The target is a RimJ/RimL family protein N-acetyltransferase from Bacillales, and the sequence shown may be one domain of it.

Target sequence: MSTTSKLTGKHIYLRPLELKDAALMAHSINNDEEGRRLTGTHKVFTETDIERAIEAFSQDPSRVDFGIVRREDDRLIGDIVLNEISAINRDAGMRVALFDKFTGKGHGTEAIQLMLEYGFGILNLHRVDLEVYSINPRAIHVYEKIGFKKEGVKRQNWYYNHEYYDTVLMSILEDEYRERYVEQ

Starting binder, a 68-residue minibinder: MNWLSYKDTFAGDLSLFSLVEQLLKQIEESGESDPEAAAERFADAHGMDPHRRRRFRRMFRVYYALRQ

A model of the two together, with the target as the first chain:
Amino acid sequence: MSTTSKLTGKHIYLRPLELKDAALMAHSINNDEEGRRLTGTHKVFTETDIERAIEAFSQDPSRVDFGIVRREDDRLIGDIVLNEISAINRDAGMRVALFDKFTGKGHGTEAIQLMLEYGFGILNLHRVDLEVYSINPRAIHVYEKIGFKKEGVKRQNWYYNHEYYDTVLMSILEDEYRERYVEQ
Amino acid sequence: MNWLSYKDTFAGDLSLFSLVEQLLKQIEESGESDPEAAAERFADAHGMDPHRRRRFRRMFRVYYALRQ
């Protein structure tokens, strides 16, 4: 009878995004000046806009959208997504974002580890990949410690604050994941 | 989200979904017979760079198919 996974870690858990999340997400997105600039997001989103998107995305078999929730107070602190899920290639892209005040406490690392457990264990993926800007070496370091490997660079494909930066391509394969987290 | 500089965000997906909804409505109202061509013209009209266009096209294909 279970229809939705709840992935519980030490300090956070993952659950599907719900319509009730729309108010906080609208507030966070609309007031995140740096995030909006980094992504080129110009539109101010209403709760209704986000509710429609959450509902539509829940019907899309090529993606999984989880909220990252802090266990101590059940507060939504960010989101983590698998996207472009390919059943034939058994792969997906991943991205993670925490609301500004919740960064720096290991919650992102924990969320990524839970999502990899879901992707490799439940979705039977072979590969998970991500893209990260070269301006963010701390994030790259976090991904490397989790077990992602650099596999390429898109040179100077992102213009930010009057400079061009690279996009670093990283991935982790199912056998690397199992060796690191399961077969120990 | 902002400091970690993750490439794509939920806000970015919201922006694209809004555009996909607009295109789907235009196709329905016009009776367009070539939805892929319509999507490319729409992307051109909105000045989408290659990265944004690829994401838009993929999202459009999914939601167009779901409506069929």

Every structure and every change in binding described here comes from a structure prediction model's own judgment of the interface; nothing was measured in a laboratory.

Trial 1 combines Y6→I, in the binder's N-terminal loop, with F10→W and F17→N, both in its first helix. The triple variant is predicted to bind worse, so the starting design remains the baseline. Y6 had rested against the target's V96, A97 and Y143, while I6 reaches only its Y133. W10 covers more of the target than F10 did and adds a hydrogen bond to D65. F17 had lain against R52, A53, A56 and F57, of which N17 keeps only F57. A small polar side chain probably serves this greasy patch poorly, but the whole pose also shifts, so no single mutation can be blamed.

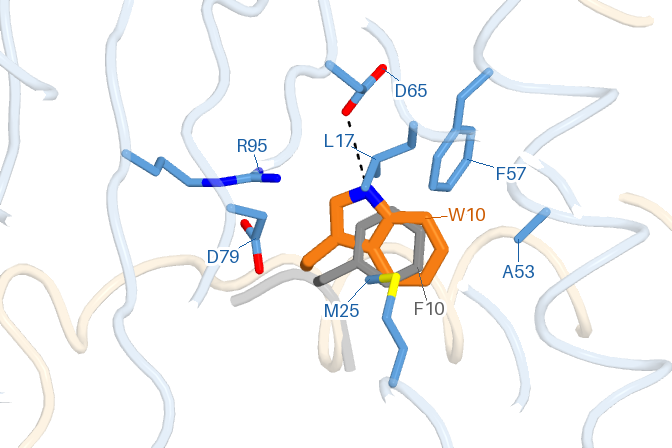
Binder mutation F10→W, with the old side chain in gray, the new one in orange and the target's L17, M25, A53, F57, D65, D79 and R95 in blue. Dashes in these pictures mark polar contacts in a single prediction; the description keeps to bonds found in a majority of the models.

Trial 2 pairs F10→N with Y63→K, the latter in the binder's third helix. It underperforms the baseline in silico by a wide margin and is dropped. In the baseline, F10 nestles among the target's L17, M25 and F57, while Y63 lies on A56, F57 and D60 and hydrogen-bonds to D60. The variant's predicted pose is too uncertain to read new contacts from. Both mutations replace an aromatic ring with a polar or charged chain, a likely handicap beside so many greasy neighbors, though their shares can't be separated.

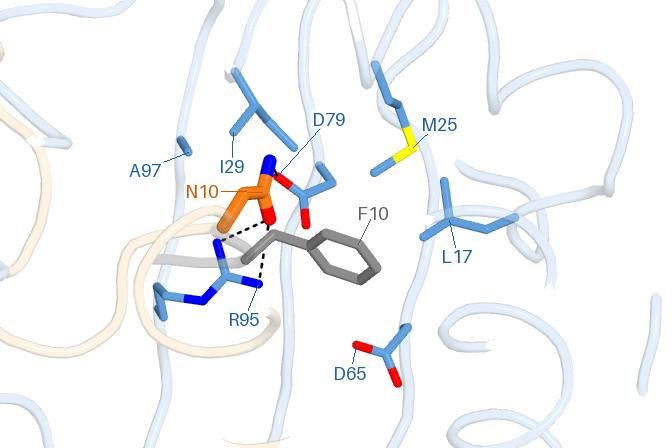
Binder mutation F10→N, shown with the target's L17, M25, I29, D65, D79, R95 and A97.

Trial 3 joins S5→A, in the loop, to F17→N. The pair is predicted to destabilize the complex, and the baseline stands. S5 had only grazed the target's Y133 and N136, and A5 does little more at E131 and V132. N17 now makes only glancing contact with A53, A56 and F57. Elsewhere, the binder's Y6 loses V96 and A97, and its Y63 loses F57. The weakened greasy contact at position 17 is the likelier cause, but S5→A was not tried alone.

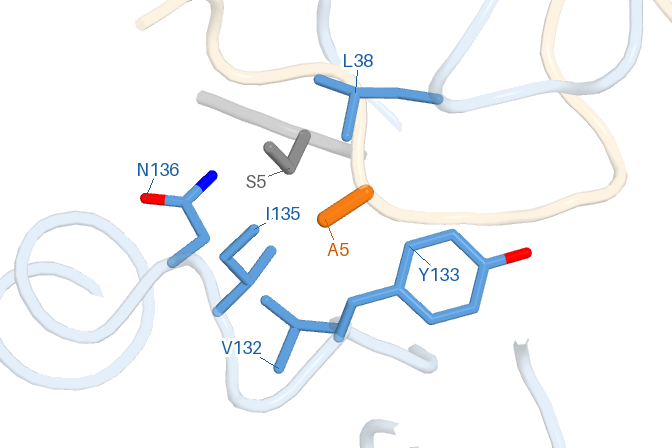
Binder mutation S5→A, shown with the target's L38, V132, Y133, I135 and N136.

Trial 4 brings together F17→K in the first helix and R54→L and M59→F in the third. The result is expected to reduce affinity greatly, and none of the three is kept. Before the change, F17 covers the target's R52, A53, A56 and F57, R54 forms a salt bridge with E84, and M59 touches F57. No dependable pose emerges for the variant, so its contacts stay unknown. One plausible problem is charge: lysine brings a positive one to a greasy patch that already borders the target's R52.

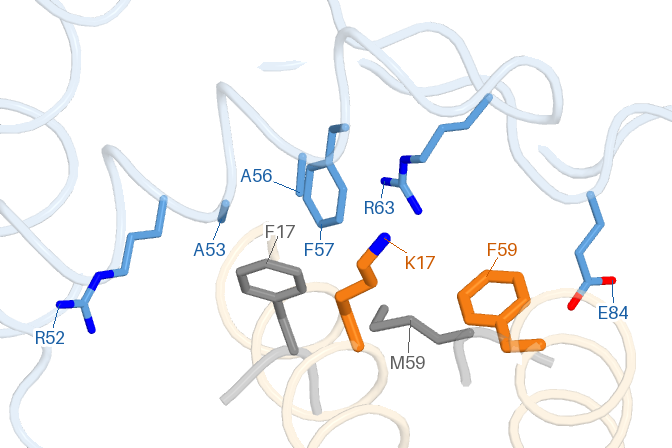
Binder mutations F17→K and M59→F, shown with the target's R52, A53, A56, F57, R63 and E84.

Trial 5 introduces two tryptophans, S5→W in the loop and D13→W in the first helix. This variant is predicted to bind worse, leaving the baseline unchanged. D13 had touched the target's F57 and formed salt bridges with R63 and R95. W13 lies against F57, R63 and N83 but carries no charge to pair with either arginine. W5 merely skims R95, V96 and N136. Other binder residues gain contacts, including a hydrogen bond from W3's backbone to N136. Those gains probably don't repay the lost salt bridges.

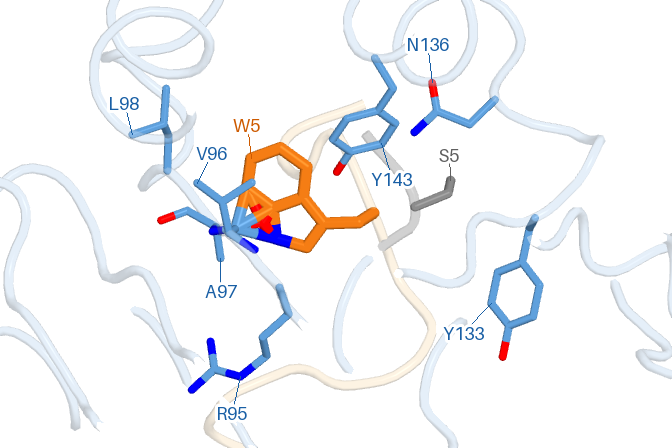
Binder mutation S5→W, shown with the target's R95, V96, A97, L98, Y133, N136 and Y143.

Trial 6 pairs A11→L, in the first helix, with H51→Y, at the third. Together they are predicted to stabilize the complex, and both are carried forward in a new baseline. A11 had met only the target's I29; L11 reaches I29, G35, R36, T41 and F45. Y51 adds just a light brush with E131 and K154, where H51 had no lasting contact. F10 also gains I50, although Y6 gives up V96 and A97. The larger greasy side chain at position 11 is the likelier source of the improvement, without proof that Y51 is idle.

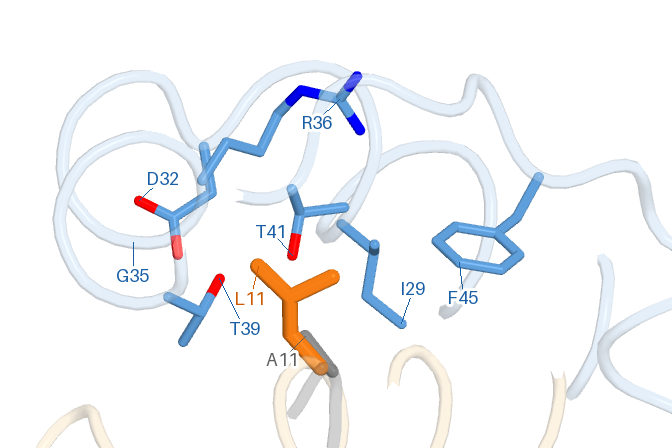
Binder mutation A11→L, shown with the target's I29, D32, G35, R36, T39, T41 and F45.

Trial 7 consists of K7→R in the loop and L14→K in the first helix. Far from matching the new baseline, the variant is predicted to bind much worse, and it is set aside. K7 rests on the target's Y133, and L14 sits against F45 and I50. The model cannot place the altered binder with confidence. K7→R preserves the positive charge, whereas L14→K puts a charge where a greasy chain had met greasy neighbors, which makes it the more suspect of the two.

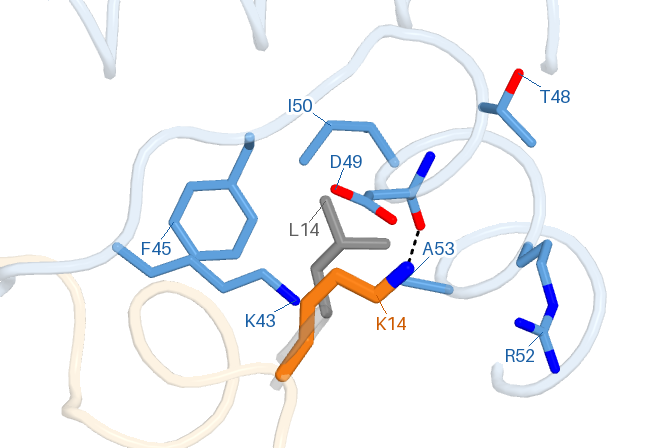
Binder mutation L14→K, shown with the target's K43, F45, T48, D49, I50, R52 and A53.

Trial 8 tests W3→V in the loop alongside G12→S in the first helix. Predicted binding is essentially unchanged, and the baseline is retained. W3 had lain against the target's I112, A139 and V142, while V3 only skims N136 and A139. G12's faint contact with T39 disappears in S12. Meanwhile, the side chain of Y63 gains a hydrogen bond to the backbone of A56. That gain may offset some of the contact lost at position 3, but the contacts don't settle the matter.

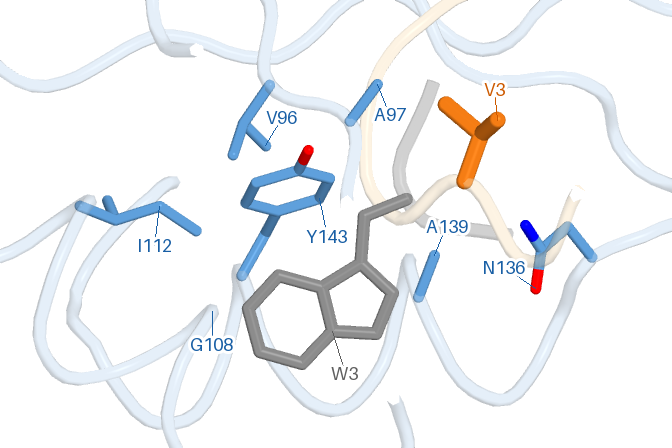
Binder mutation W3→V, shown with the target's V96, A97, G108, I112, N136, A139 and Y143.

Trial 9 places F10→W next to G12→H, both in the first helix. In silico the variant performs on a par with the baseline, which stays in place. W10 keeps the target's L17, M25, I50, I54 and F57, trades I29 for A53, and hydrogen-bonds to D65. H12 rests on T39, which G12 had scarcely met, and L14 picks up I29. Tryptophan is also large, aromatic and mostly greasy, which probably explains why it can stand in for phenylalanine here.

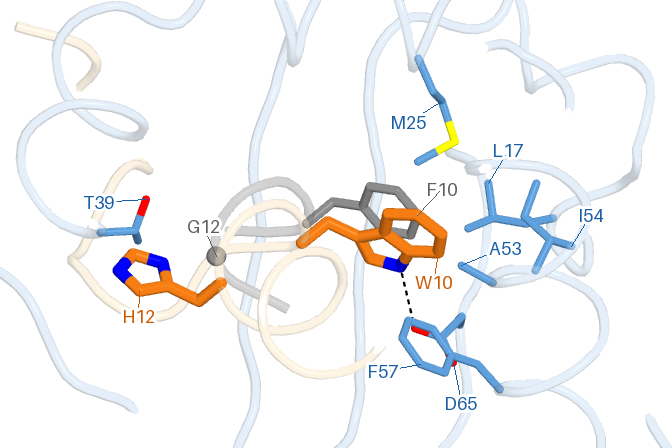
Binder mutations F10→W and G12→H, shown with the target's L17, M25, T39, A53, I54, F57 and D65.

Trial 10 couples W3→T with Y51→K. No real change in affinity is expected, and neither mutation is adopted. T3 has no lasting contact, whereas W3 had touched the target's I112, A139 and V142. K51 forms a salt bridge with E131 but also lies near K154, which has the same charge. L66 gains contact with Q59. Attraction to E131 may be partly cancelled by repulsion from K154, leaving little net effect.

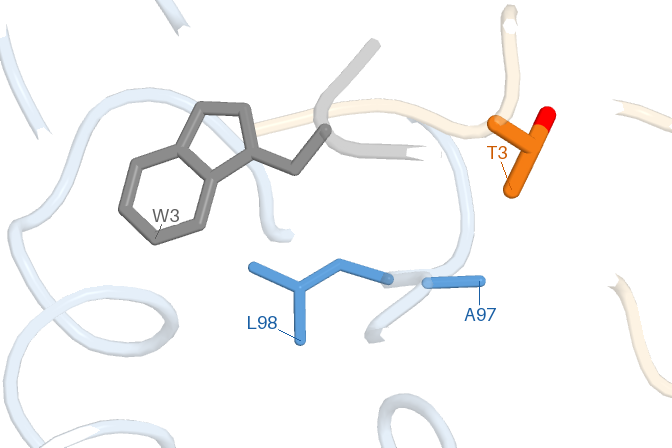
Binder mutation W3→T, with the old binder laid onto the new pose, shown with the target's A97 and L98.

Trial 11 gathers N2→R and T9→E from the loop and L11→N from the first helix. The set is predicted to destabilize the complex severely, and the baseline holds. There, N2's backbone hydrogen-bonds to the target's N136, T9 lightly touches R95, and L11 spans I29, G35, R36, T41 and F45. The variant yields no pose worth interpreting. Asparagine is smaller and more polar than leucine, so a loss of greasy contact at position 11 is a reasonable suspicion, but the other two mutations may contribute.

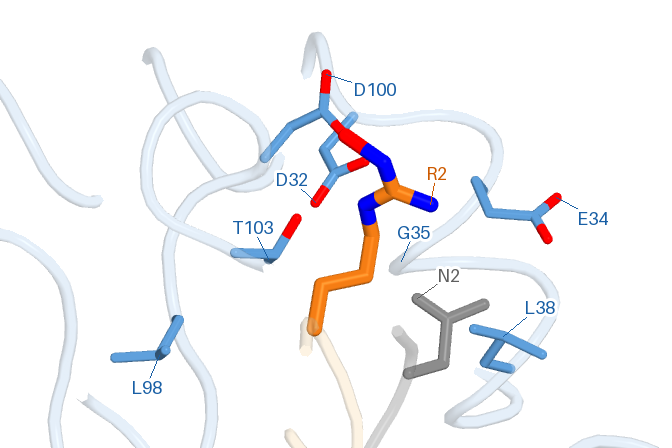
Binder mutation N2→R, shown with the target's D32, E34, G35, L38, L98, D100 and T103.

Trial 12 rewrites three neighboring loop residues with S5→N, Y6→P and K7→R. The variant outperforms the baseline in silico, and all three mutations are carried forward. N5 now rests on the target's Y133, which S5 had just grazed. Y6 had touched G35; P6 lies against L38 and Y133. R7 makes light contact with L38, T39, Y133 and W158. Farther away, W3's backbone hydrogen-bonds to N136, S18 meets F45, and R58 forms a salt bridge with E84. Proline's compact greasy ring may suit L38 and Y133, but the three effects remain entangled.

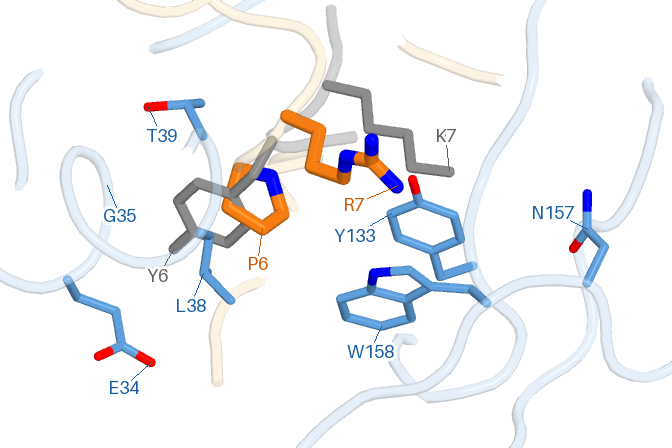
Binder mutations Y6→P and K7→R, shown with the target's E34, G35, L38, T39, Y133, N157 and W158.

Trial 13 adds two acids, L11→D in the first helix and R55→E in the third. Affinity is expected to fall sharply, so the baseline remains. L11 lies against the target's I29, G35, R36 and T41, and R55 only brushes E84. The variant's pose is unreliable. Each mutation seems to put negative charge in an awkward place, one where leucine had met greasy I29 and the other near the acidic E84.

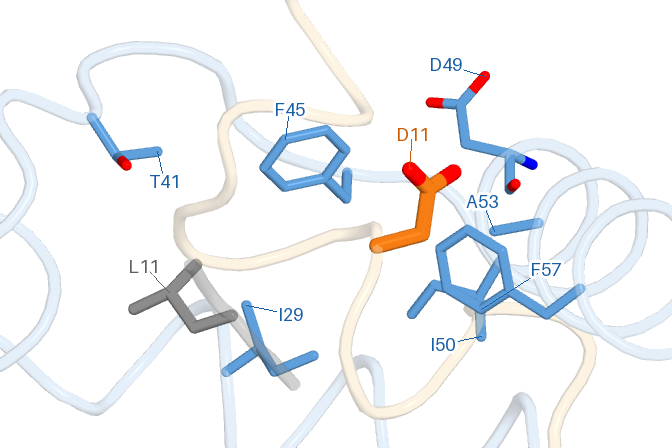
Binder mutation L11→D, with the variant laid onto the earlier design's pose, shown with the target's I29, T41, F45, D49, I50, A53 and F57.

Trial 14 unites L4→M in the loop, D13→E in the first helix and L66→W near the end of the third. The trio underperforms in silico, and the baseline is kept. M4 preserves L4's contacts with the target's V96 and A97. W66 settles on Q59, and F17 gains R52. E13 still touches F57 and pairs with R63, but its salt bridge with R95 is gone. That loss is the clearest candidate cause: the charge is the same, but the longer side chain doesn't reproduce both pairings.

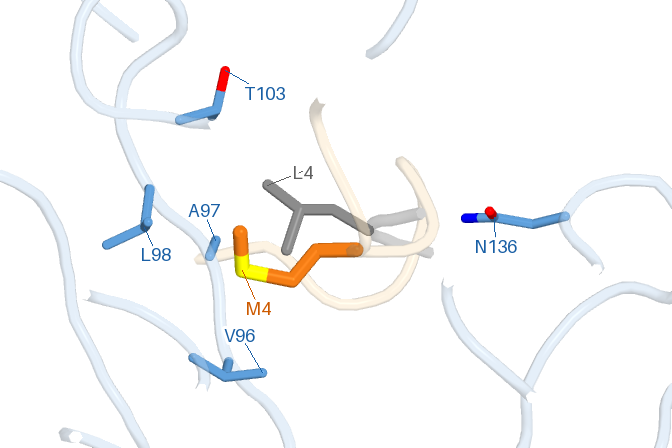
Binder mutation L4→M, shown with the target's V96, A97, L98, T103 and N136.

Trial 15 installs three tryptophans: M1→W, T9→W and F17→W. The variant is predicted to bind far worse and is discarded. Yet W1 gains the target's N136, W9 skims D32, R95 and A97, and W17 keeps A53, A56 and F57 while adding R52. The losses lie elsewhere: N5 leaves Y133, S15 loses its hydrogen bond to T41, and S18 leaves F45. The bulky additions may disturb the rest of the fit, but the contacts don't fully explain so large a drop.

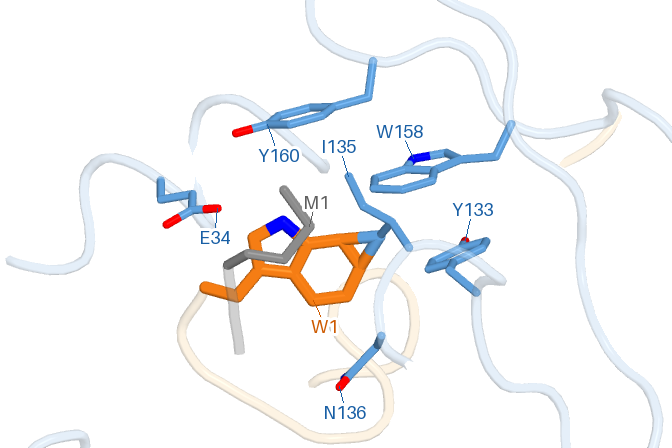
Binder mutation M1→W, shown with the target's E34, Y133, I135, N136, W158 and Y160.

Trial 16 alters three contact residues through F17→V, E21→Q and Y63→I. A large loss of affinity is expected, and the baseline survives. V17 keeps only the target's F57, and I63 only A56, without Y63's hydrogen bond to D60. Q21, being neutral, replaces a salt bridge to R52 with a faint touch. W3's backbone hydrogen bond to N136 also vanishes. Smaller side chains without rings probably leave the patch around A56 and F57 poorly covered, though the share of each mutation is unknown.

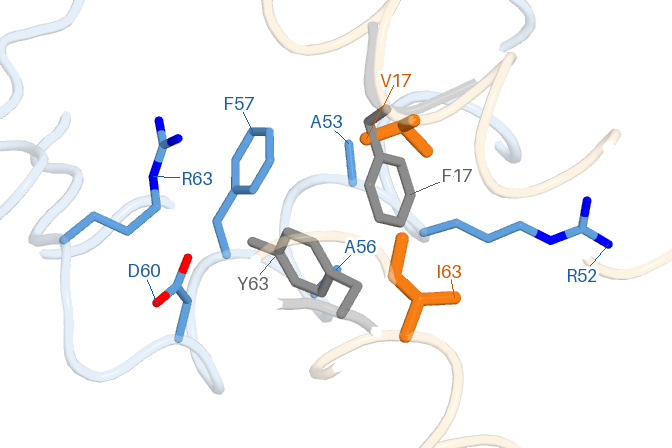
Binder mutations F17→V and Y63→I, shown with the target's R52, A53, A56, F57, D60 and R63.

Trial 17 links L4→T in the loop with R58→F in the third helix. The pair is expected to enhance affinity, and both mutations enter the baseline. L4 had rested on the target's V96 and A97, while T4 meets R95 and Y143. F58 lies against S62 and E84, giving up R58's salt bridge with E84. Y63's side chain gains a hydrogen bond to the backbone of A56 but loses contact with F57. That new bond may help, but with losses alongside it, the contacts don't clearly explain the improvement.

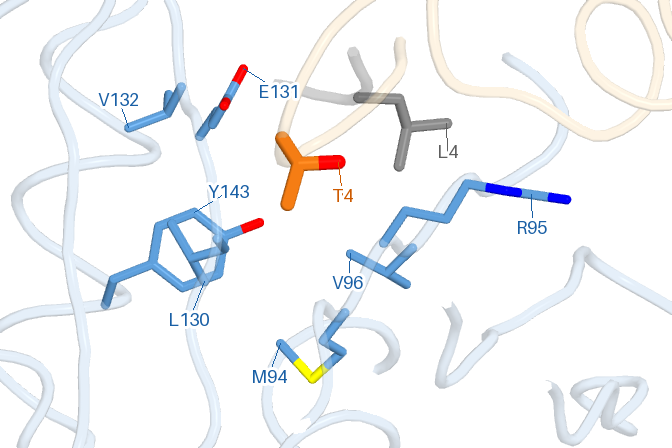
Binder mutation L4→T, with the old binder laid onto the new pose, shown with the target's M94, R95, V96, L130, E131, V132 and Y143.

Trial 18 substitutes two leucines in the first helix, F10→L and S15→L. The double variant is predicted to bind worse, and the baseline is unchanged. F10 had touched the target's L17, M25, I50 and F57; L10 meets only M25 and I29. L15 loses S15's hydrogen bond to T41 and just grazes T39, T41 and F45. Leucine, smaller and without a ring, probably fills the space at position 10 less well, while the lost hydrogen bond may add to the cost.

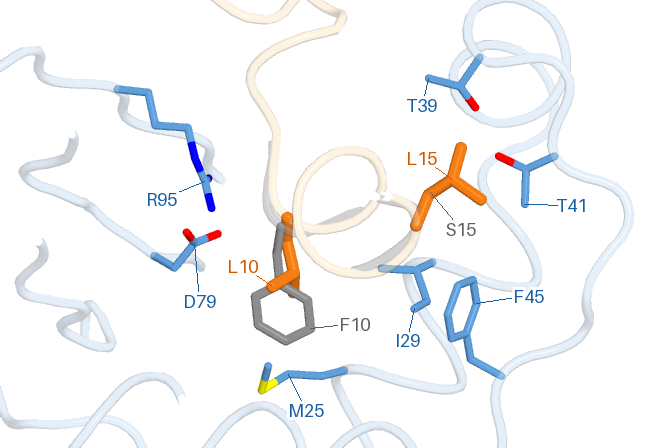
Binder mutations F10→L and S15→L, shown with the target's M25, I29, T39, T41, F45, D79 and R95.

The best design overall is therefore the one from trial 17, predicted to bind far better than the start. It carries L4→T, S5→N, Y6→P, K7→R, A11→L, H51→Y and R58→F.

Final binder: MNWTNPRDTFLGDLSLFSLVEQLLKQIEESGESDPEAAAERFADAHGMDPYRRRRFRFMFRVYYALRQ

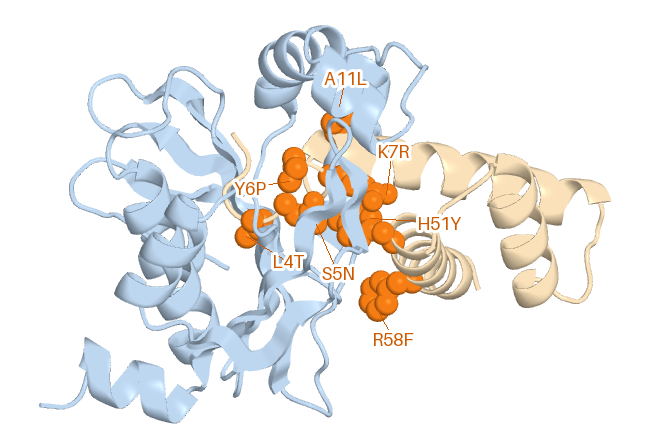
The whole final complex, with the target in pale blue, the binder in pale orange and the side chains that differ from the start as orange spheres.

For this target, the predictions favor a first helix with a greasy face. Position 10 wants a large aromatic: phenylalanine and tryptophan both serve among the target's L17, M25 and F57, while asparagine and leucine appear only in weaker variants. Phenylalanine is the safest choice at 17, against A53, A56 and F57; asparagine, lysine, valine and even tryptophan all occur in losing sets. Leucine suits 11, near I29, and 14, near F45 and I50. Polar or charged replacements there accompany large predicted losses, always with other mutations present.

Charge matters around that greasy core. Aspartate at 13 pairs with the target's R63 and R95, and neither tryptophan nor glutamate keeps both pairings. Glutamate at 21 faces R52, and arginine at 54 faces E84. Tyrosine at 63 offers both a ring and hydrogen bonding near A56 and D60, and the variants that replace it fare much worse.

The loop is more forgiving. Position 3 accepts valine or threonine without a clear predicted cost, and asparagine, proline and arginine at 5, 6 and 7 work as a set. Threonine at 4 and phenylalanine at 58 are favored only as a pair. Above all, the predictions warn against putting charge into the greasy patches, giving up paired charges, and assuming that a bigger side chain or a longer list of contacts means a better binder.